Side-chain replacements at an antibody interface with KhpA

The starting design is an antibody Fv whose VH and VL domains both rest against the RNA-binding protein KhpA, from candidate phyla bacteria.

Target sequence: MKDLLDYIVKSLASKPDAVQITEETEGDTVNLSLSVAPEDMGMVIGKSGQTIRSIRKLLIARAMAENSNLRVNLNLVEVK

Starting design: VH: EVQLVQSGAEVKKPGASVKVSCKASGYTFTSFAMHWVRQAPGQGLEWIGGIYPGDGDTIYRRKFQGRVTMTADTSTSTVYMELSSLRSEDTAVYYCARGFLNFFPYWGQGTLVTVSS VL: DVQVTQSPSSLSASVGDRVTITCRSSQSISNYPDDDPLSWYLHKPGKAPQLLIYEADFRASGVPDRFSGSGSGTDFTLTISSLQPEDFATYYCMQEYKGTYTFGQGTKVEIK

Here is the predicted structure of the unmutated complex.
């Protein structure tokens, strides 16, 4: 999960070196926390969250394709 | 630290226009949408529209299309909402709200616009 | 044009009561499992609205544990487990659909 998210976000970000991802599994839930440079927030979110919600759908689709029962939570941390 | 400070109360006559400002601070202005929401006396909250200051793109509720214009000035980190052809039912408190994803975590203090003959 | 209806329109309650408010949209607003673009706000006269819940069931920063959200698709619920004096206010749900936003008509919670 983390590796796929990392690849997608670094491909989009103007400052890929600022991309940070943590992954924690809690029961049947994978919690991914993502932070990016402040100037990359708008591009990663997209209008009304369209971009980040699409990325989350891809992560869920990957888990389903592997017959995983894992729930995927993707949290975007606002860096101010 | 995130702050949205709106311009002061306005009194207008029917048929006039009003321009309300919302000055943002404490975040990267161009990374988040700014929305406008109003509440008329005795009524609920009503979304008017939003602007994306990064590219100037706007989306308006159909009811307001043709009467509302939203603009952003990146040099002053300020969003403006102009509502034209005012009617008495446009009397309301107007709020700016900064978007995050598809929800509004930060709000301005509100601007009362009164439309009376 | 998604329509959003809250129930009840008003209610009277005492401090300590459990309060449940529902929000129903005219069509499903969920785009994918666990993608529920619905949020809840508290609004008091003379004050700006305050975000309580986002994405149906996440509490905003600083919001007390007594507030919780649930639901998906067309039916969503805000629950206040033990009503406090500062909770007497009007509550709104808001849905997002294809870049536009619609508030419910509001639920006024009054002291009994």
């Amino acid at each position: 999960m983390k590796d796929l998210l990392d690849y997608i976000v670094k491909s989009l970000a103007s400052k890929p070196d600022a991309v940070q991802i943590t992954e924690e599994t809690e029961g049947d839930t994978v919690n991914l926390s993502l932070s990016v440079a402040p100037e990359d927030m708008g591009m990663v979110i997209g209008k009304s969250g369209q971009t980040i919600r699409s990325i989350r759908k891809l992560l869920i689709a990957r888990a389903m394709a592997e017959n995983s029962n894992l729930r995927v939570n993707l949290n975007l941390v606002e860096v101010k | 630290e995130v702050q949205l400070v709106q311009s002061g109360a306005e009194v207008k006559k029917p048929g006039a226009s009003v321009k309300v400002s919302c000055k943002a601070s404490g975040y990267t202005f161009t990374s988040f949408a700014m929305h406008w929401v109003r509440q008329a006396p005795g009524q609920g909250l009503e979304w008017i529209g939003g602007i994306y200051p990064g590219d100037g793109d706007t989306i308006y509720r159909r009811k307001f299309q043709g009467r509302v214009t939203m603009t952003a000035d990146t040099s002053t980190s300020t969003v403006y909402m102009e509502l034209s052809s005012l009617r008495s039912e446009d009397t309301a408190v107007y709020y700016c709200a900064r978007g995050f994803l598809n929800f509004f975590p930060y709000w301005g203090q509100g601007t009362l616009v009164t439309v009376s003959s | 044009d998604v329509q959003v209806t809250q129930s009840p329109s008003s209610l009277s309650a005492s401090v300590g009561d459990r309060v449940t408010i529902t929000c129903r949209s005219s069509q499903s607003i969920s785009n994918y499992p666990d993608d529920d673009p619905l949020s809840w706000y508290l609004h008091k006269p003379g004050k700006a609205p305050q975000l309580l819940i986002y994405e149906a069931d996440f509490r905003a920063s600083g919001v007390p544990d007594r507030f919780s959200g649930s639901g998906s698709g067309t039916d969503f619920t805000l629950t206040i487990s033990s009503l406090q004096p500062e909770d007497f206010a009007t509550y709104y749900c808001m849905q997002e659909y294809k870049g536009t936003y619609t508030f419910g008509q509001g639920t006024k919670v009054e002291i009994k």

Residues are numbered sequentially along each chain, and those without a VH or VL prefix belong to KhpA. VH covers a hydrophobic patch formed by Met41, Ile45 and Leu76 and makes salt bridges to Lys47 and Glu78, while VL brings acidic side chains to Arg53, Arg56 and Arg71. All structures and outcomes here reflect a prediction model's view, not laboratory measurement. Each mutant is compared with the reference, the best design up to that point.

The first mutant has valine in place of VH Phe100, which lies against Met41, Ile45, Leu76 and Glu78, and glutamate in place of VL Asp34, which pairs with Arg56 and Arg71. It comes out behind in the prediction. The valine makes no lasting contact, and the glutamate keeps the salt bridge to Arg71 but not to Arg56. Uncovering the hydrophobic patch is a plausible cost, though neither replacement is tested alone.

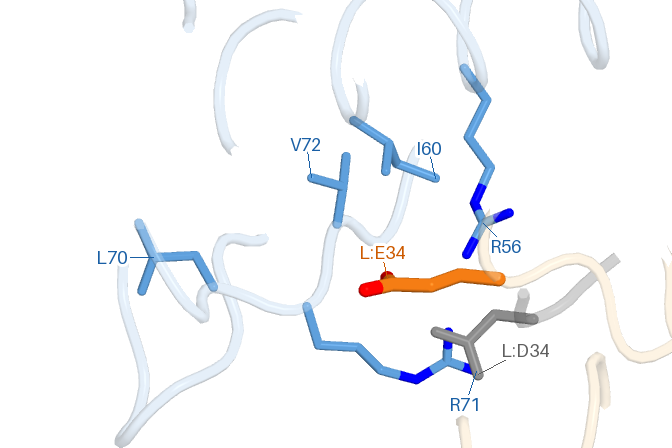
Glutamate in place of VL Asp34 near Arg56, Ile60 and Arg71, with the old side chain gray, the new one orange and target residues blue. These views use one predicted model apiece and draw its polar contacts as dashes; the description keeps to bonds found in a majority of the models.

Isoleucine next replaces both VH Tyr106, which hydrogen bonds to Lys80, and VL Asp34. The pair is predicted to be strongly deleterious, and the complex cannot be modelled with confidence. Each replacement offers a nonpolar group to basic residues, so either could be responsible.

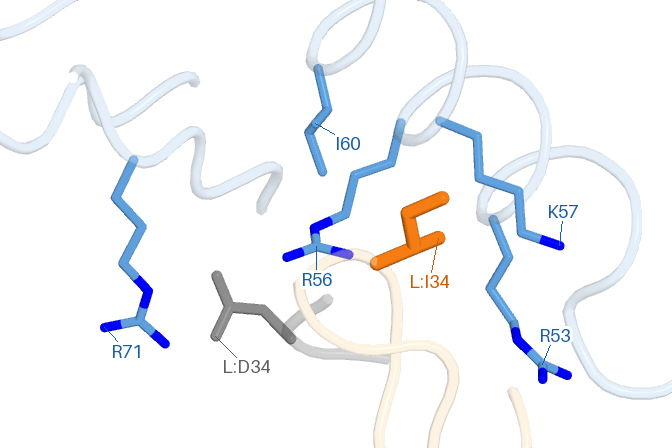
Isoleucine in place of VL Asp34, overlaid on the reference pose near Arg56 and Arg71.

Another mutant puts tryptophan in place of VH Tyr106 and threonine in place of VL Tyr101, the hydrogen bond partners of Lys80 and Ser48 respectively. It is far inferior by the score, with no reliable binding orientation. Tryptophan lacks the hydroxyl and threonine has much less reach, so both bonds may be forfeited.

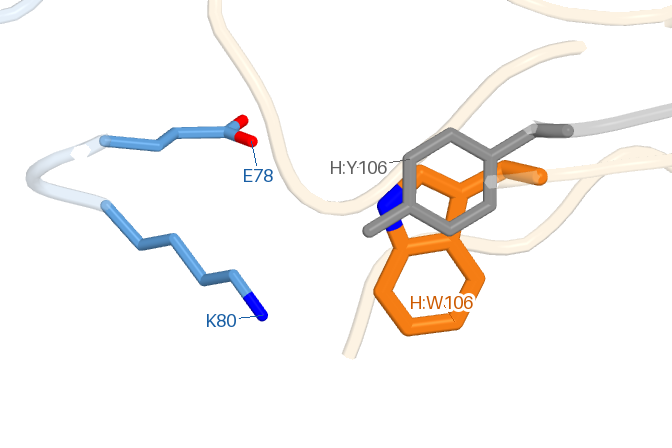
Tryptophan in place of VH Tyr106, beside Glu78 and Lys80.

Tyrosine in place of VH Arg98 alters the CDR-H3 residue that forms a salt bridge with Glu78. This replacement alone is expected to reduce affinity sharply. The antibody's placement becomes uncertain, suggesting that the charge pair is an anchor for which a neutral ring cannot substitute.

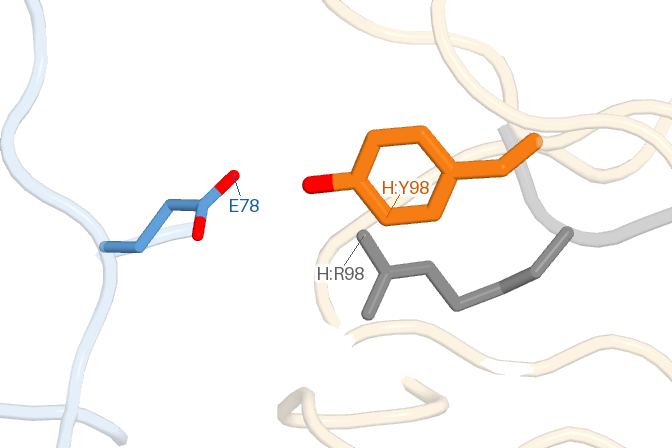
Tyrosine in place of VH Arg98, beside Glu78.

VH Ser31 hydrogen bonds to the backbone of Pro38, and VL Tyr32 leans on Lys57 and Ile60. With lysine in place of the serine and valine in place of the tyrosine, the design falls far behind in the prediction. No dependable pose is available to explain this, although lysine may be too long for a site so near the target backbone.

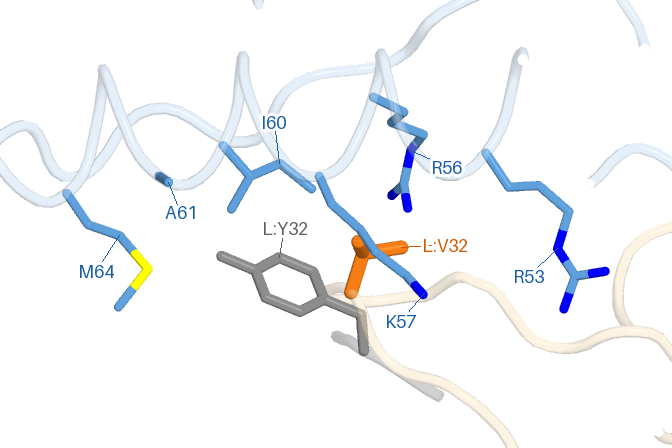
Valine in place of VL Tyr32, overlaid on the reference pose near Lys57 and Ile60.

On its own, proline in place of VL Tyr32 is predicted to be about neutral. Proline still touches Lys57, and VL Asn31 gains a hydrogen bond to that lysine. This may offset the loss of the VL Asp34 backbone bond to Arg56 and the VL Asp35 salt bridge to Arg53. The reference keeps its tyrosine.

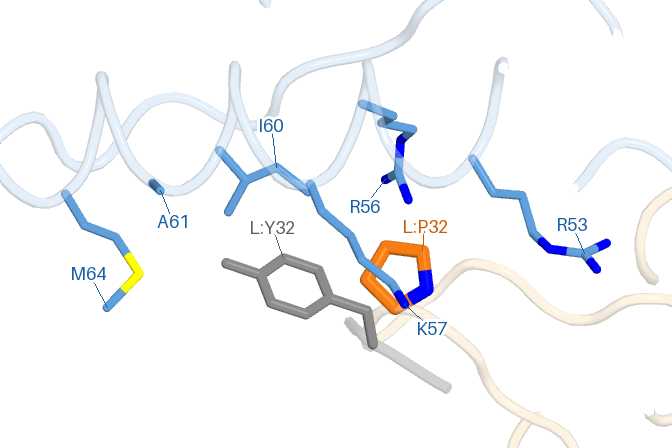
Proline in place of VL Tyr32, near Arg56, Lys57 and Ile60.

Aspartate then replaces both VL Pro33, which only grazes Arg56 and Ile60, and VL Glu96, which contacts Ser48 and pairs with Arg53. The mutant is inferior by the score. VL Asp33 gains a salt bridge to Lys57, but VL Tyr32 loses its packing, and VL Asp96 appears too short to hold Arg53. Those losses probably outweigh the new charge pair.

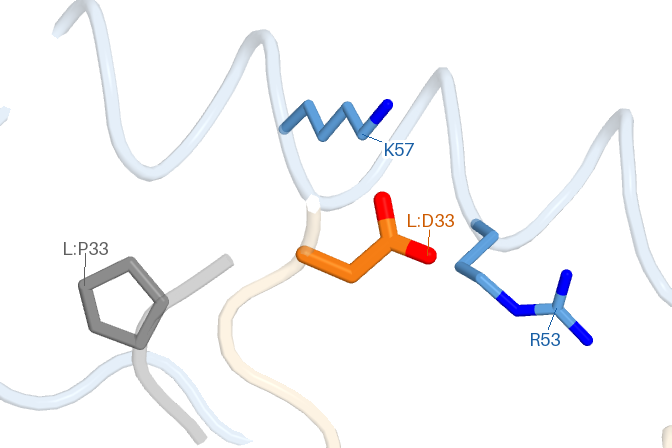
Aspartate in place of VL Pro33 near Arg53 and Lys57, with the reference overlaid on the new pose.

Serine in place of VL Tyr32, removing the ring from Lys57 and Ile60, leaves predicted affinity essentially unchanged and is not carried forward. The serine hydrogen bonds to Arg56, which loses its bond to the VL Asp34 backbone, while VL Asn31 and VL Asp35 settle against Arg53. CDR-L1 seems able to compensate for the missing ring.

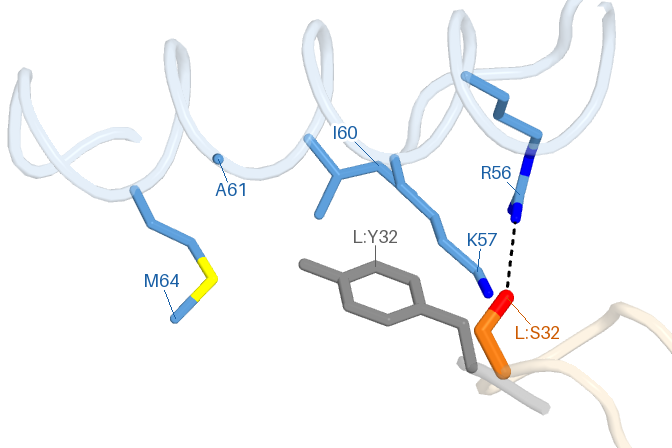
Serine in place of VL Tyr32, near Arg56, Lys57 and Ile60.

In CDR-H3, VH Leu101 sits against Ile45 and Gly49. Glutamine in its place comes out ahead in the prediction and enters the reference. It keeps both contacts and adds Ile52, although VL Tyr32 parts from Ile60. No new hydrogen bond from the amide appears, so the benefit may lie in the reach of a longer, slimmer side chain.

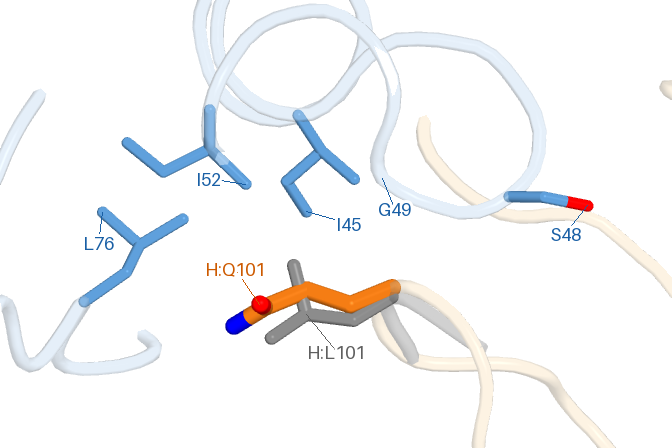
Glutamine in place of VH Leu101, among Ile45, Gly49 and Ile52.

On this background, arginine replaces VH Ser31, the partner of the Pro38 backbone, and leucine replaces VL Asp34, the partner of Arg56 and Arg71. A large reduction in affinity is expected, and no trustworthy pose emerges. Crowding near Pro38 and a hydrophobic group among arginines are both possible causes.

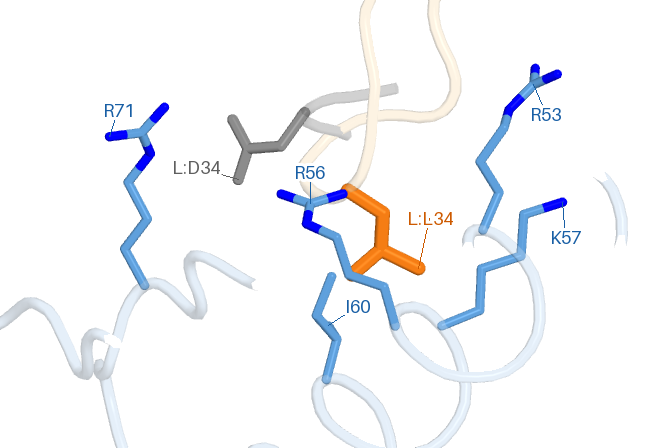
Leucine in place of VL Asp34, overlaid on the reference pose near Arg56 and Arg71.

Leucine in place of VH Tyr52, which lies along Lys47 and hydrogen bonds to Ser48, is combined with isoleucine in place of VL Asp34. The prediction puts this mutant far behind and leaves its orientation unresolved. Both side chains give up polar interactions, but their contributions cannot be separated.

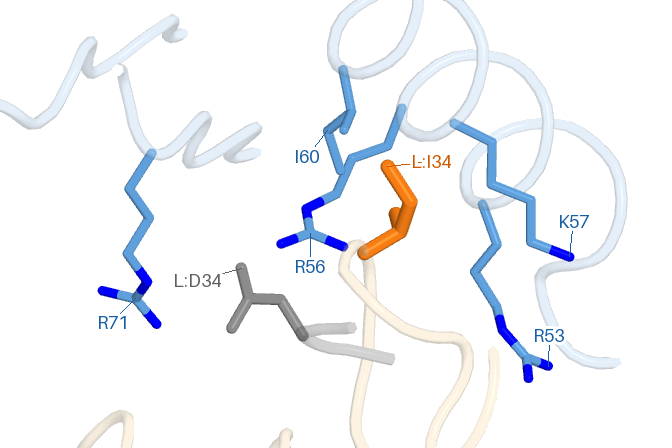
Isoleucine in place of VL Asp34, overlaid on the reference pose near Arg56, Ile60 and Arg71.

Aspartate in place of VH Ser31 changes only the residue bonded to the Pro38 backbone. It is predicted to be highly deleterious. The pose shifts, bringing the aspartate against Met41 and Gly42, while VH Phe32 loses Met41 and VH Val2 loses Lys80. A small neutral hydroxyl probably suits this site better than a larger charged group, in keeping with the lysine and arginine mutants.

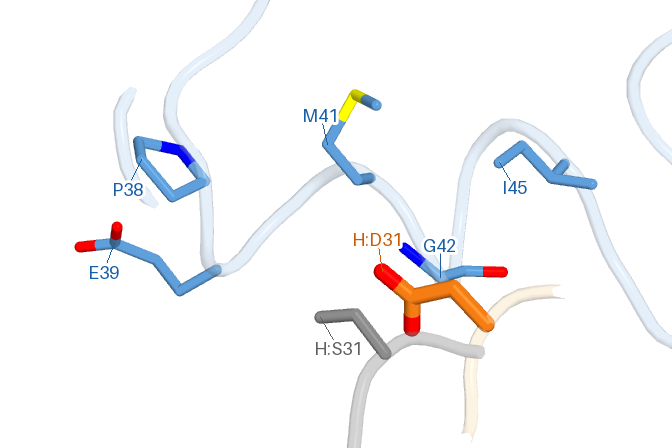
Aspartate in place of VH Ser31, near Pro38, Met41 and Gly42.

The next mutant has glycine in place of VL Asp34, still paired with Arg56 and Arg71, and histidine in place of VL Gly99, which scarcely reaches Ser48. Together they are expected to enhance affinity, and both join the reference. The histidine lies against Lys47 and hydrogen bonds to Ser48 and Gln50. The glycine surrenders the salt bridges but retains the backbone bond to Arg56, and VL Tyr32 regains Ile60. Those bridges are thus dispensable in this combination, though the gain could come from the histidine's contacts, a more pliable CDR-L1, or both.

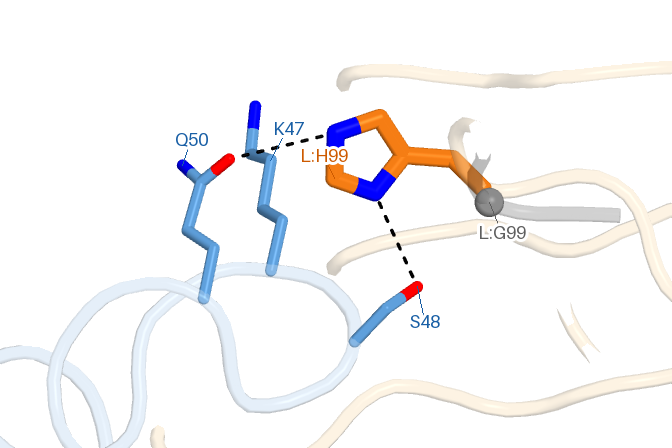
Histidine in place of VL Gly99, beside Lys47, Ser48 and Gln50.

Returning leucine in place of VH Gln101, which touches Ile45, Gly49 and Ile52, gives a design that is inferior by the score. Leucine now sits against Ile52 and Arg53, and CDR-H2 loses a hydrogen bond to the Ser48 backbone and a salt bridge to Lys47. Glutamine may therefore help to seat the neighboring loop as well.

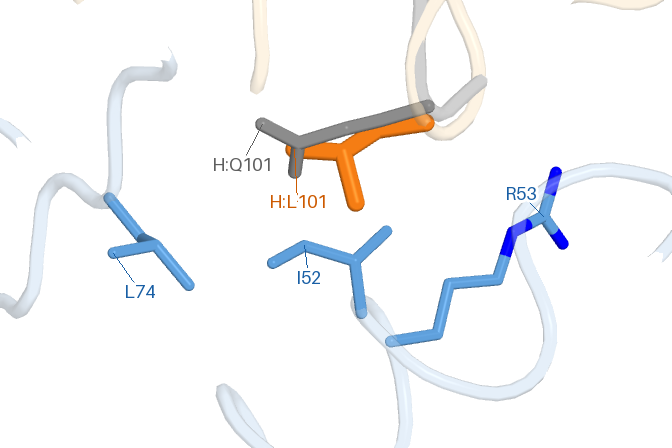
Leucine in place of VH Gln101 near Ile52, Arg53 and Leu74, with the reference overlaid on the new pose.

Asparagine in place of VL Tyr32, now contacting Lys57, Ile60 and the Arg53 backbone, accompanies tyrosine in place of VL Glu96, a charge partner of Arg53. Predicted affinity drops steeply. The asparagine only brushes Lys57, and the new tyrosine touches Ser48 without replacing the salt bridge. Since VL Tyr32 tolerates proline and serine in the starting design, loss of the glutamate is the likelier cause, though it is not isolated.

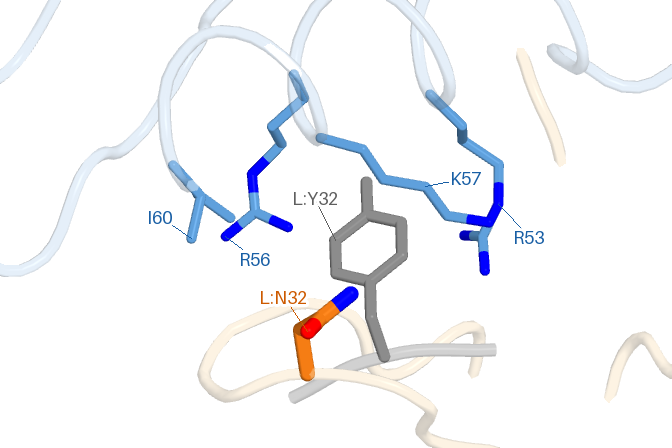
Asparagine in place of VL Tyr32, near Arg53, Lys57 and Ile60.

VL Pro37 lies at the fringe of Arg53, and VL Tyr101 hydrogen bonds to Ser48. Aspartate and histidine in their respective places come out far behind in the prediction. The aspartate forms a salt bridge with Arg53, but VL Asp35 loses its own, and the histidine finds no stable partner. The mutant apparently trades one charge pair for another while giving up a hydrogen bond.

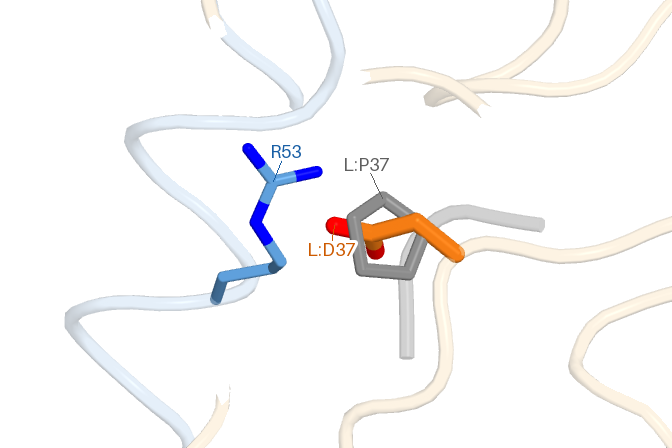
Aspartate in place of VL Pro37, beside Arg53.

Asparagine in place of VH Asp55, which pairs with Lys47, is tested with alanine in place of VL Pro37 near Arg53. The combination is predicted to be severely deleterious, and the model settles on no convincing complex. Either the missing charge or a loosened CDR-L1 could account for this.

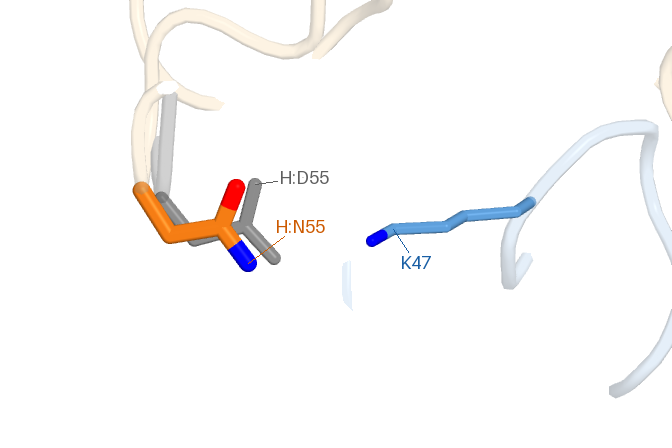
Asparagine in place of VH Asp55, overlaid on the reference pose beside Lys47.

In CDR-L2, serine replaces VL Phe58, which makes marginal contact with Asn73, and glutamate replaces VL Ala60, which has no regular target partner. This mutant is superior by the score and becomes the reference. Neither new residue engages KhpA consistently, and although VL Pro37 now rests on Arg53, the contacts do not explain the gain.

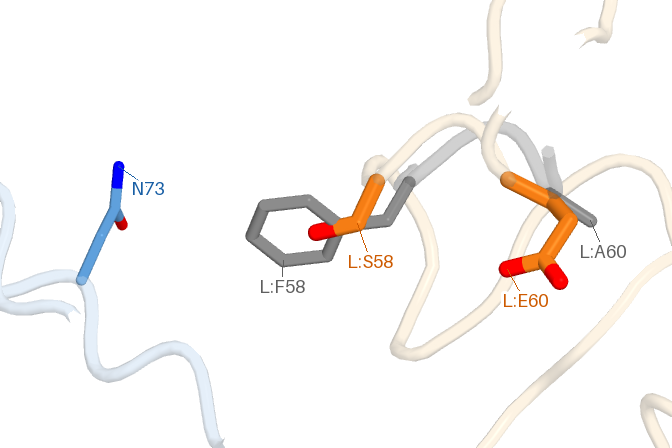
Serine in place of VL Phe58 and glutamate in place of VL Ala60, shown with Asn73.

That mutant is the best design overall and is predicted to be far superior to the start. It carries VH Gln101 together with VL Gly34, VL Ser58, VL Glu60 and VL His99.

Final design: VH: EVQLVQSGAEVKKPGASVKVSCKASGYTFTSFAMHWVRQAPGQGLEWIGGIYPGDGDTIYRRKFQGRVTMTADTSTSTVYMELSSLRSEDTAVYYCARGFQNFFPYWGQGTLVTVSS VL: DVQVTQSPSSLSASVGDRVTITCRSSQSISNYPGDDPLSWYLHKPGKAPQLLIYEADSRESGVPDRFSGSGSGTDFTLTISSLQPEDFATYYCMQEYKHTYTFGQGTKVEIK

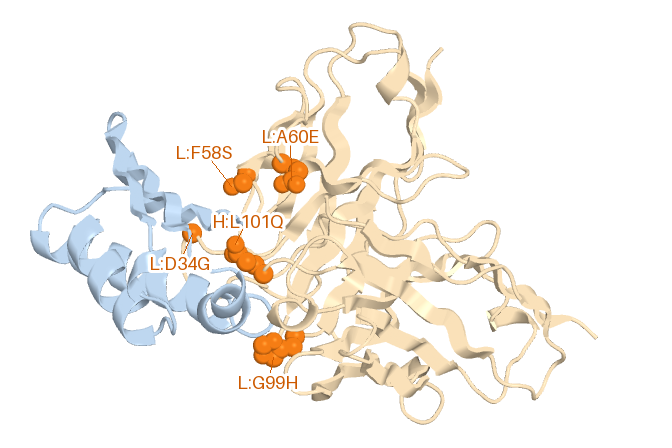
The final complex, with KhpA pale blue, the antibody pale orange and side chains that differ from the start as orange spheres.

Against KhpA, the predictions favor a covered hydrophobic patch bordered by well-placed polar partners. The aromatic rings of VH Phe32 and VH Phe100 lie over Met41 and Ile45. Single replacements give the firmest evidence, supporting positively charged VH Arg98 opposite Glu78, small VH Ser31 at the Pro38 backbone, and VH Gln101 over leucine beside Ile45 and Ile52. Paired replacements suggest keeping acidic VH Asp55 at Lys47, the full reach and charge of VL Glu96 at Arg53, and the hydrogen-bonding rings of VH Tyr52, VL His99 and VL Tyr101 around Ser48.

There is more latitude in CDR-L1, where VL position 32 accepts proline or serine in the starting design and VL position 34 accepts glycine alongside VL His99. The predictions disfavor charge or bulk at VH position 31 and, less certainly, a small residue at VH position 100 or a branched hydrophobic one at VL position 34. Although this face of KhpA is rich in basic residues, they do not reward a new salt bridge that comes with the loss of established contacts.